User: The target is a DNA-binding MarR family transcriptional regulator from Eubacteriales.

Target sequence: MAKREKLIEFDTLLQELFKSNNCQLKELLHDLVTPTQFFLLKLIATKESCKAADIAHILDISPSAATTILDRLCKNGWVERDRSDKDRRIVWLKVTESGKTLLSDIEAKRFKLLVSQFDNITAEEIERTCEVFKKILKRR

Starting nanobody, numbered sequentially along the chain: QVQLQESGGGLVQPGGSLRLSCAASGSSLRIYAMGWYRQPPGKQREWVATIFLYGAAVYADSVKGRFAISRDNAKNTVYLQMNDLKPEDTAVYYCNALVGIDTSWGQGTQVTVSS

Modelled complex:
């Protein structure tokens, strides 16, 4: 089978998988948090040090849009801002205890959904798929 | 480069218990997901349990209710408490950690359940 024809099929399937995953995530979240809020919360959680100024660059959005998303996360009590005593231009971001609880609950529910979606797929097939995705992502 | 070191394997009788440990070192990022996999004799490696940064844990059906995964973020260590062990739990147990898009694996520790 020709590689080029398979790339068209691959691209189509990838787009459908993103659409399906997004729909399922929205249903799981019951409007508690948007997908963008979840992504940003997870990003802040995994960085040892995360500055408010970095968010616009990481998300590839305007500084004002980044401030709006951060304000929402802070208002909901999931993230707190901490201005640096050493350099007052720096505002550090930390996930609150409430934010940690939210992340923990969402991760458990999301993983159960993934297990259900892949019930008829072998561990070997999943591993091979991950290897291909890593090749694609590392070339960038 | 994340390095993983498992310990705690051994020989145990059916119905017994064992606690595995896996210490991680060398990461500049918080390790978002850590987990355990096992490879029974002559079979493919299979997933056992995963724990996320803030304590959410998920399990394979075959071990649910018998195994408990936990982590100590200060020590970058994940644990697997294995209770009510059965002969089919005999395997080499591997720890893994997901850092960014890369997965690191330990060397494995043998668990043998035999009468």
């Amino acid at each position: 089978m020709a590689k080029r024809e398979k790339l068209i099929e691959f691209d189509t399937l990838l787009q459908e998988l993103f659409k399906s995953n997004n729909c399922q995530l929205k249903e799981l979240l019951h409007d508690l948090v948007t997908p963008t809020q979840f992504f940003l919360l997870k990003l802040i959680a995994t960085k040892e040090s995360c500055k408010a100024a970095d968010i616009a660059h990481i998300l590839d959005i305007s500084p004002s849009a980044a401030t709006t998303i951060l304000d929402r996360l802070c208002k909901n009590g999931w993230v707190e801002r901490d201005r640096s005593d050493k350099d007052r231009r720096i505002v550090w971001l930390k996930v609150t205890e409430s934010g940690k609880t939210l992340l923990s609950d969402i991760e458990a529910k999301r993983f159960k959904l993934l297990v259900s979606q892949f019930d008829n797929i072998t561990a070997e097939e999943i591993e091979r798929t991950c290897e291909v995705f890593k090749k694609i992502l590392k070339r960038r | 480069q994340v390095q993983l070191q498992e310990s705690g394997g051994g020989l145990v009788q059916p119905g017994g218990s064992l606690r595995l440990s896996c210490a991680a070192s060398g990461s500049s990022l918080r390790i978002y997901a850590m987990g355990w996999y096992r490879q029974p004799p002559g079979k493919q490696r299979e997933w056992v349990a995963t724990i996320f940064l803030y304590g959410a844990a998920v399990y394979a059906d075959s071990v649910k209710g018998r195994f408990a995964i936990s982590r100590d973020n200060a020590k970058n260590t994940v644990y697997l408490q294995m209770n009510d062990l059965k002969p089919e739990d005999t395997a080499v147990y591997y720890c893994n950690a997901l850092v960014g898009i890369d997965t690191s694996w330990g060397q494995g520790t043998q668990v043998t359940v035999s009468s």

Reply: All structures and outcomes here are computational predictions about the interface, not measurements.

User: Does the first trial, Leu29 to Trp, Tyr32 to Trp, Leu53 to Lys and Val58 to Asp, gain the binder affinity?

Reply: Yes, predicted affinity improves, making this the current lead. In CDR1, Leu29 only grazes target Thr46, whereas the larger Trp29 lies against target Lys47 and Glu48. Trp32 keeps the tyrosine's packing on target Lys42, Thr46 and Glu107 and adds Leu103, though the Glu107 hydrogen bond goes. In CDR2, Lys53 trades packing on target Ala45 for a hydrogen bond to its backbone, and Asp58, like valine, touches target Phe111. Binder Tyr54 gains a backbone hydrogen bond to target Ser104, while binder Arg30 loses its hold on target Thr46. Broader aromatic coverage may explain the gain, but no mutation is isolated.

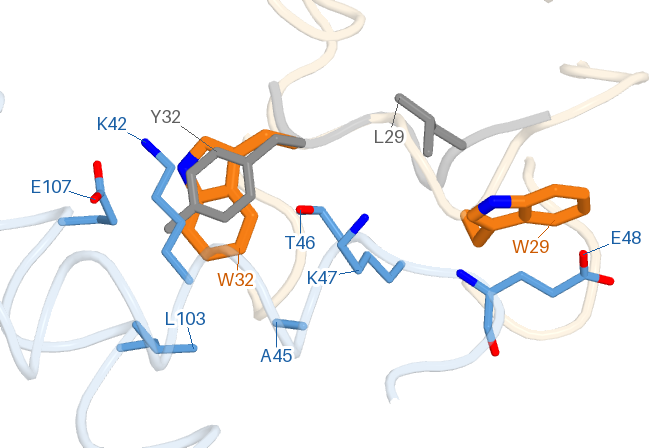
Tyr32 to Trp and Leu29 to Trp, with old side chains gray, new ones orange, and target residues including Lys42, Lys47, Glu48 and Glu107 blue. Here and below, any dashes link polar atoms that lie close in one sampled model; the text goes by what most predictions agree on, which may be fewer bonds.

User: How does Thr50 to Ile with Val99 to Ala stack up against the current lead?

Reply: Ahead in predicted binding, so both mutations join the lead. In CDR2, Thr50 has no stable target contact, but Ile50 reaches target Phe111, and a nonpolar side chain probably suits that ring better. CDR3 position 99 makes no lasting contact either way. Binder Thr103 also gains a hydrogen bond to target Lys134, and in this design Trp32 hydrogen-bonds to target Glu107.

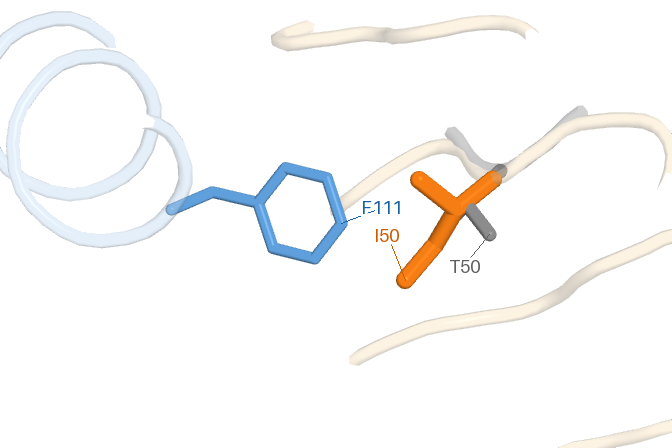
Thr50 to Ile beside target Phe111.

User: What's the likely effect of Ile50 to Leu with Tyr54 to Gly?

Reply: Likely a large loss in predicted binding. In the lead, Tyr54 rests against target Ala45, Lys100 and Leu103. Glycine removes that ring, and leucine may fit target Phe111 differently. The variant cannot be placed reliably, so these reasons are inferences.

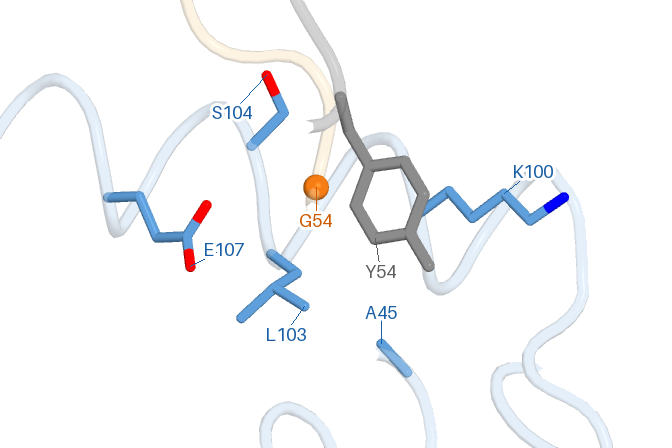
Tyr54 to Gly near target Ala45, Lys100, Leu103 and Ser104.

User: Before I order Trp29 to Leu, Trp32 to Lys, Lys53 to Leu and Asp58 to Val, does the set hurt binding?

Reply: Yes, predicted binding suffers badly. Positions 29 and 32 both disengage, and the binder shifts. Leu53 now meets target Thr46 instead of Ala45, and Val58 meets target Glu107 and Ala108 instead of Phe111. Binder Ile50 and Phe52 also leave that ring. The tryptophans may help hold the whole binder in position.

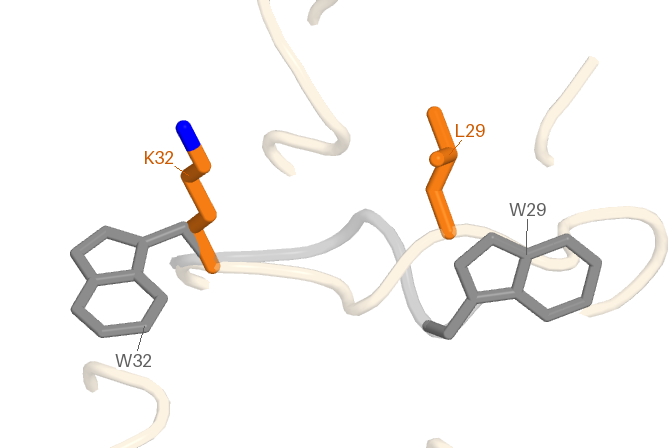
Trp32 to Lys and Trp29 to Leu, with the old binder laid onto the new pose and no target residue close enough to draw.

User: Gain, loss or no change from Lys53 to Arg with Tyr54 to Lys?

Reply: A large predicted loss, with no dependable binding geometry. Lysine puts a flexible, charged chain where the tyrosine ring covers target Ala45, Lys100 and Leu103, and could repel Lys100. Whether arginine keeps the hydrogen bond to Ala45 is unknown.

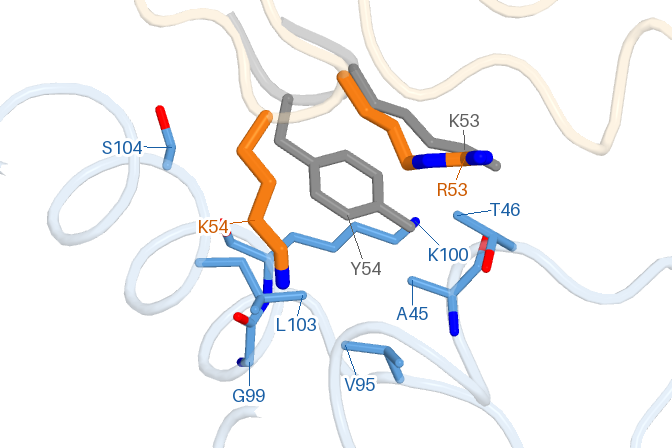
Tyr54 to Lys and Lys53 to Arg, overlaid on the earlier pose, near target Ala45, Lys100 and Leu103.

User: Does binding get worse or better with Trp29 to Lys, Phe52 to Ile, Gly55 to Asn and Thr103 to Trp?

Reply: Much worse, the prediction says. Lys29 lets go of target Lys47 and Glu48, and Trp103 loses the hydrogen bond to target Lys134. Ile52 still touches target Glu107 and Phe111, and Asn55 adds a backbone hydrogen bond to target Ser104. But the binder shifts, pulling its Trp32 off target Lys42, Thr46 and Leu103. The losses apparently outweigh the new contacts.

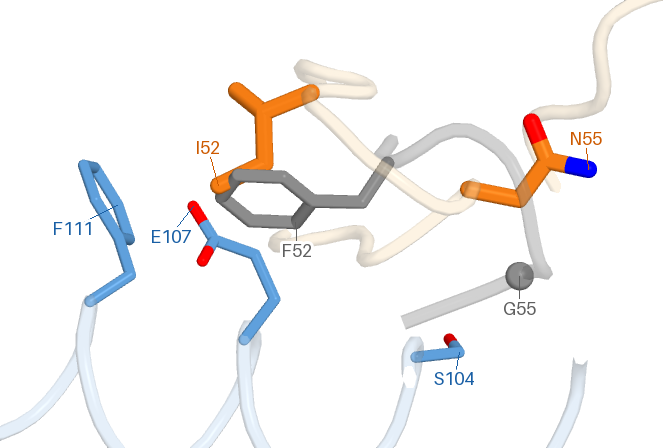
Phe52 to Ile and Gly55 to Asn near target Ser104, Glu107 and Phe111.

User: Does Trp29 to Phe with Ile50 to Val gain affinity?

Reply: No, predicted affinity falls sharply. Phe29 still meets target Lys47 and Glu48, and Val50 still meets target Phe111. Smaller side chains may cover these partners less fully, but the contacts don't explain so large a drop.

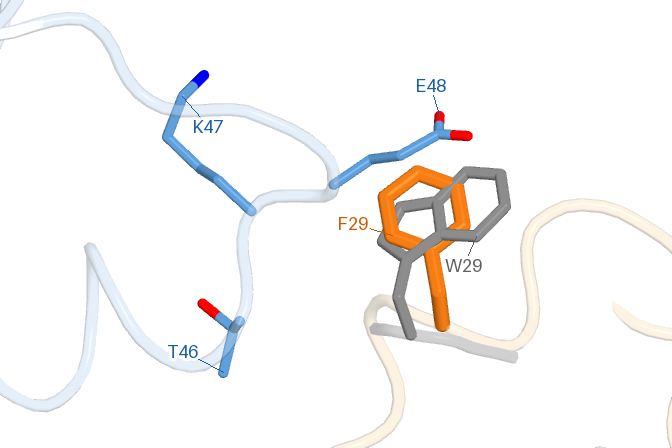
Trp29 to Phe beside target Thr46, Lys47 and Glu48.

User: How does Phe52 to His with Lys53 to Arg compare with the current lead?

Reply: Far behind in predicted binding, and its placement is uncertain. The lead's Phe52 lies against target Glu107 and Phe111, where a smaller, more polar histidine may pack poorly. Arginine could also disturb the hydrogen bond to target Ala45.

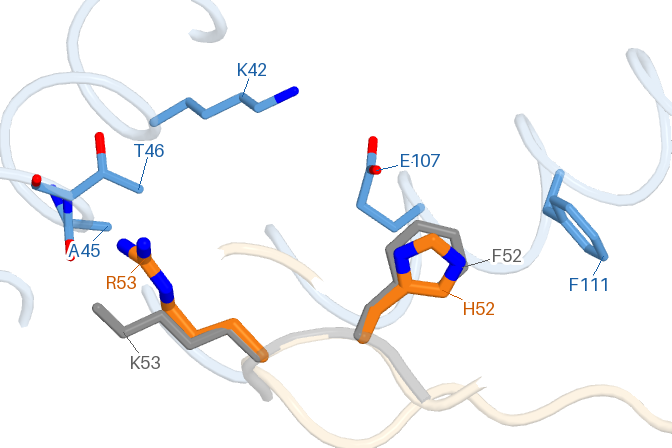
Phe52 to His and Lys53 to Arg, overlaid on the earlier pose, near target Ala45, Glu107 and Phe111.

User: What should I expect from Tyr54 to Arg with Ala56 to Phe?

Reply: A steep loss in modelled binding, without a trustworthy pose. Arginine replaces the ring beside target Lys100 with a like charge. The lead's Ala56 sits against target Ala108 while its backbone hydrogen-bonds to target Ser104, a close approach that phenylalanine may obstruct.

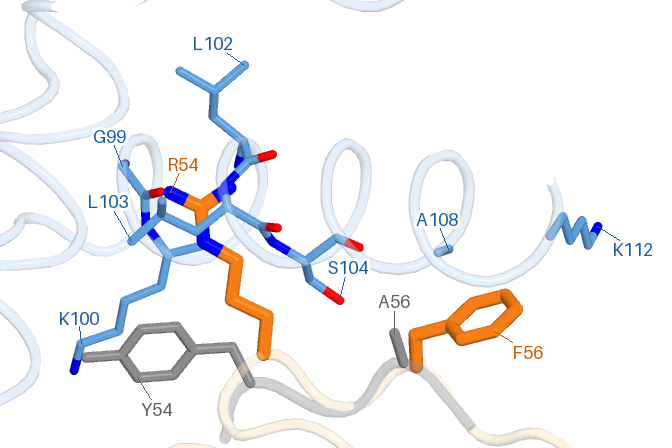
Tyr54 to Arg and Ala56 to Phe, overlaid on the earlier pose, near target Lys100, Ser104 and Ala108.

User: Before Trp29 to Met with Trp32 to Tyr goes on the order sheet, does it hurt binding?

Reply: Yes, computed binding suffers greatly. Met29 only brushes target Thr46 and Glu48. Tyr32 packs against and hydrogen-bonds to target Lys42 and Glu107, but gives up Thr46 and Leu103. Binder Thr103 also loses its bond to target Lys134. Broad packing seems worth more here than an extra polar contact.

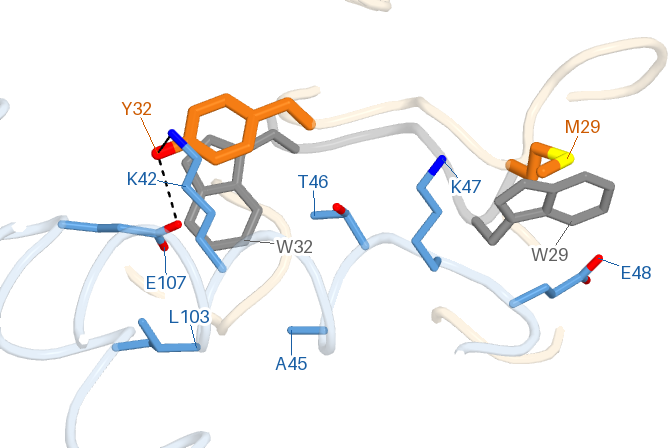
Trp32 to Tyr and Trp29 to Met near target Lys42, Thr46, Glu48 and Glu107.

User: Gain, loss or no change from Ile50 to Val, Phe52 to Val, Tyr54 to Asp and Thr103 to Tyr?

Reply: A heavy predicted loss, and the complex is uncertain. The valines offer target Phe111 less surface, aspartate brings charge toward nonpolar target Ala45 and Leu103, and tyrosine may break the bond to target Lys134. Any of these could contribute.

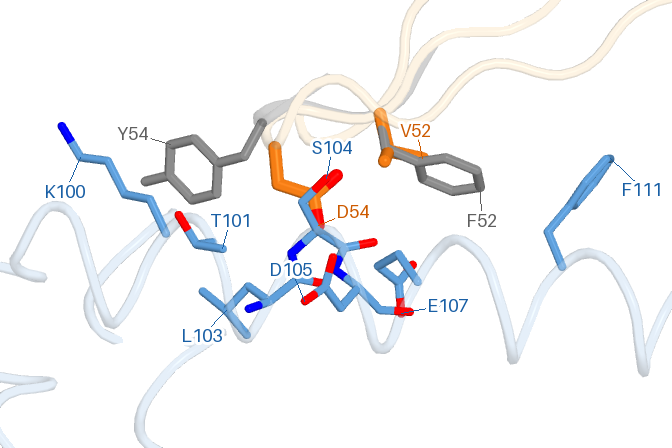
Tyr54 to Asp and Phe52 to Val, overlaid on the earlier pose, near target Lys100, Leu103 and Phe111.

User: Is binding worse or better with Trp32 to Phe, Ile50 to Leu, Tyr54 to Ser and Ala56 to Arg?

Reply: It is expected to be far worse, with no reliable placement. Both binder rings touching target Leu103 shrink or vanish, leucine reshapes a partner of target Phe111, and arginine may crowd target Ala108.

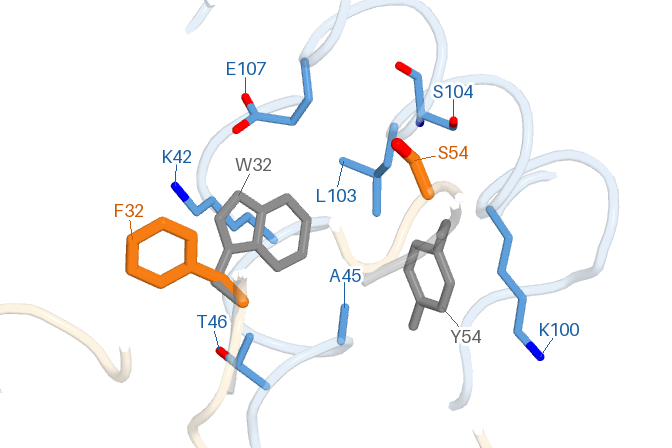
Trp32 to Phe and Tyr54 to Ser, overlaid on the earlier pose, near target Lys42, Ala45, Leu103 and Glu107.

User: Do Trp29 to Leu, Ile50 to Thr, Asp58 to Val and Leu98 to Gln raise affinity?

Reply: No, they greatly reduce predicted affinity. Leu29 keeps target Glu48 but loses Lys47. Thr50 leaves target Phe111, which Val58 still touches, and CDR3 position 98 has no stable contact before or after. Three mutations restore starting residues, and the lost packing at 29 and 50 plausibly matters.

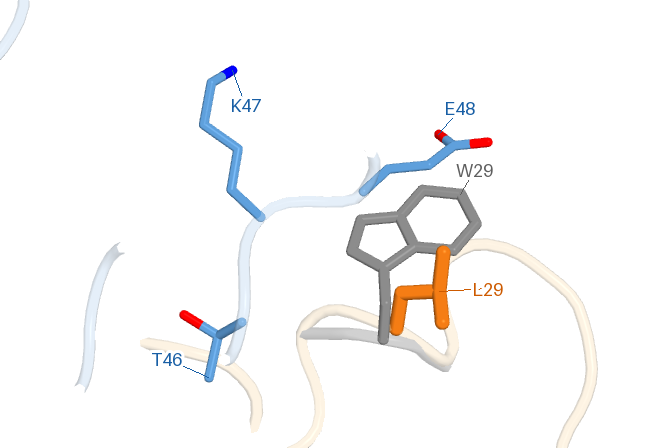
Trp29 to Leu beside target Thr46, Lys47 and Glu48.

User: How do Lys53 to Asn, Gly55 to Ile, Asp58 to Phe and Thr103 to Lys stack up against the current lead?

Reply: Far behind in computed binding, with no clear pose. Asparagine may fall short of target Ala45, isoleucine may strain the loop near target Ser104, and lysine may repel target Lys134. Offering target Phe111 an aromatic partner at binder position 58 does not rescue the set.

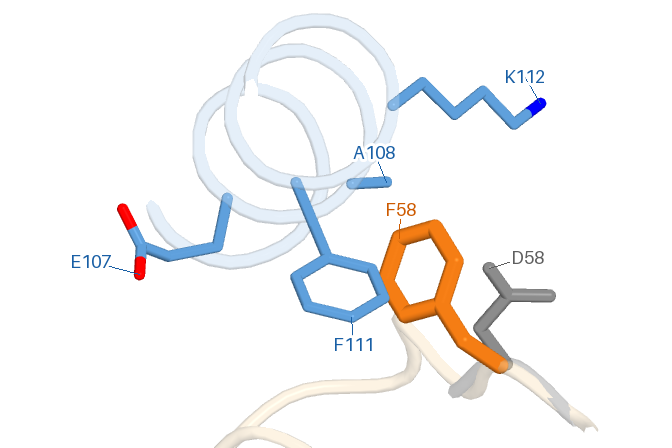
Asp58 to Phe, overlaid on the earlier pose, near target Ala108, Phe111 and Lys112.

User: What's the likely effect of Phe52 to Thr, Tyr54 to Phe, Ala56 to Leu and Ile101 to Met?

Reply: A large fall in predicted binding, leaving the new contacts unknown. Position 54 keeps a ring, but 52 loses the one facing target Phe111, 56 grows beside target Ala108, and methionine replaces CDR3's contact with target Leu137 and Lys138. This trial therefore cannot show whether the tyrosine's hydroxyl matters.

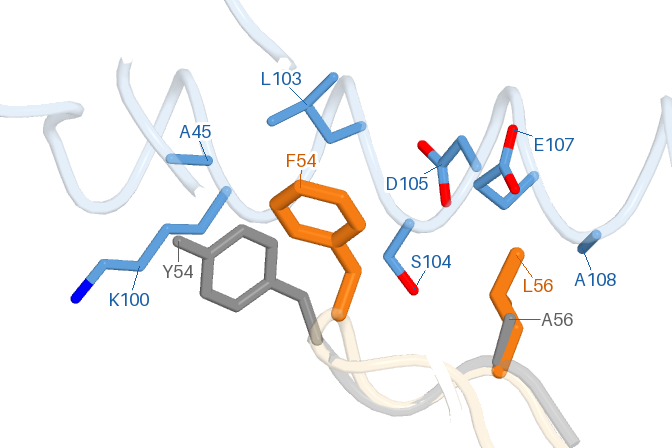
Tyr54 to Phe and Ala56 to Leu, overlaid on the earlier pose, near target Lys100, Ser104 and Ala108.

User: Before I order Trp32 to Arg, Ile50 to Leu, Ala56 to Met and Asp58 to Glu, do they hurt binding?

Reply: Yes, severely in the prediction, and no convincing pose emerges. Arginine might pair with target Glu107, but probably cannot reproduce tryptophan's broad packing. The other mutations may disturb the fit around target Ala108 and Phe111.

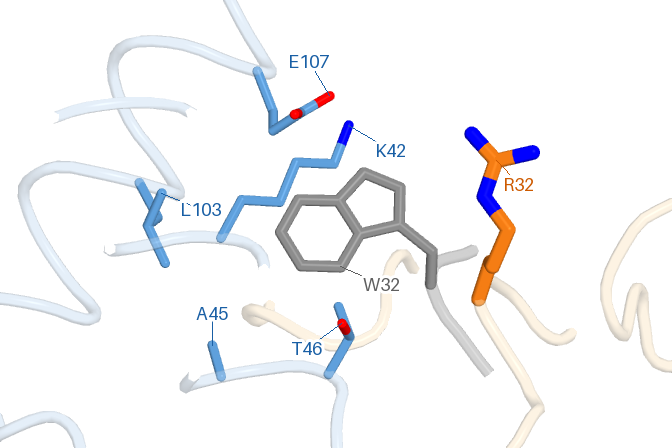
Trp32 to Arg near target Lys42, Thr46, Leu103 and Glu107.

User: Gain, loss or no change from Ile50 to Phe, Tyr54 to Leu, Ala56 to Arg and Ile101 to Trp?

Reply: A large computed loss, with the binder's position unresolved. Bigger side chains may overfill the existing contacts with target Phe111, Ala108 and Leu137, while leucine removes the flat ring beside target Lys100 and Leu103.

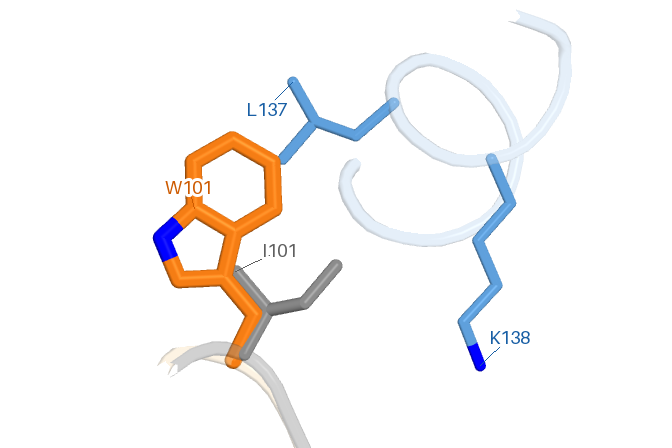
Ile101 to Trp, overlaid on the earlier pose, beside target Leu137 and Lys138.

User: Does binding get worse or better with Arg30 to Gln, Lys53 to Ile, Ala56 to Arg and Asp58 to Pro?

Reply: Much worse as modelled, with no credible placement. The lead's Arg30 only skims target Thr46, so the CDR2 mutations are likelier causes. Isoleucine's side chain cannot hydrogen-bond to target Ala45, arginine may crowd target Ala108, and proline may distort the backbone near target Phe111.

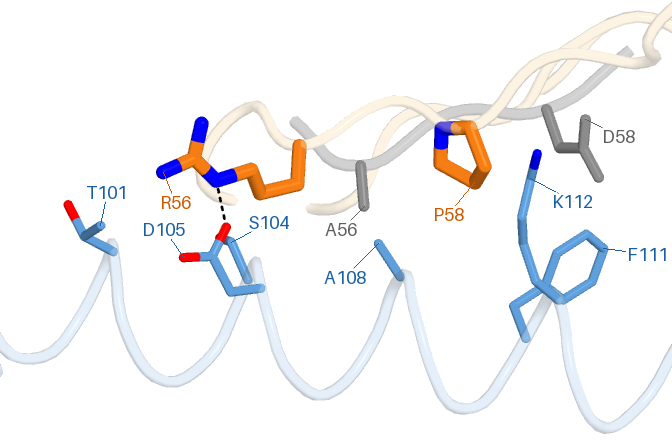
Ala56 to Arg and Asp58 to Pro near target Ser104, Ala108 and Phe111.

User: Which design is best overall?

Reply: The lead from the second trial: QVQLQESGGGLVQPGGSLRLSCAASGSSWRIWAMGWYRQPPGKQREWVAIIFKYGAADYADSVKGRFAISRDNAKNTVYLQMNDLKPEDTAVYYCNALAGIDTSWGQGTQVTVSS

It carries Leu29 to Trp, Tyr32 to Trp, Thr50 to Ile, Leu53 to Lys, Val58 to Asp and Val99 to Ala. Its predicted binding is far better than the starting nanobody's, with moderate confidence in the interface.

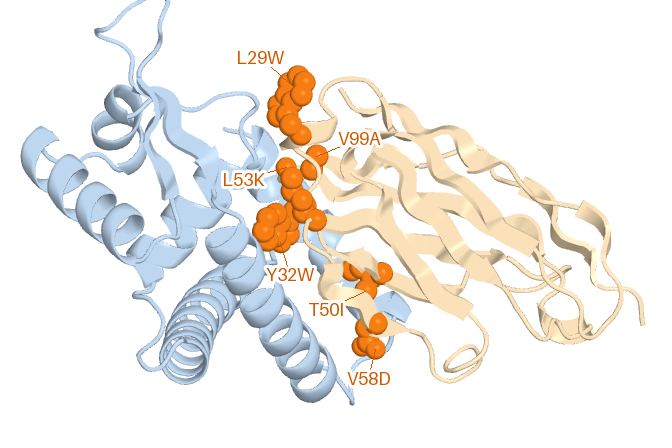
The whole final complex, with the target pale blue, the binder pale orange, and side chains that differ from the start as orange spheres.

User: What does this target want from a binder?

Reply: The predictions favor broad aromatic packing, even against charged residues, whose side chains also offer nonpolar surface. In CDR1, that means Trp29 on the target's Lys47 and Glu48 loop, and Trp32 across the target's helical Lys42, Thr46, Leu103 and Glu107. In CDR2, it means Tyr54 on target Ala45, Lys100 and Leu103.

They also favor surrounding target Phe111 with the binder's hydrophobic Ile50, Phe52 and framework Trp47, with Asp58 alongside. Support comes from a small Ala56 near target Ser104 and Ala108, a nonpolar Ile101 on target Leu137 and Lys138, and hydrogen bonds from binder Lys53 and Thr103 to target Ala45 and Lys134, respectively.

Every trial combines mutations, so individual preferences remain inferences. The predictions argue against shrinking the aromatics, putting charge at binder positions 32 or 54, adding bulk at 56, or assuming that a similar side chain can stand in for Ile50.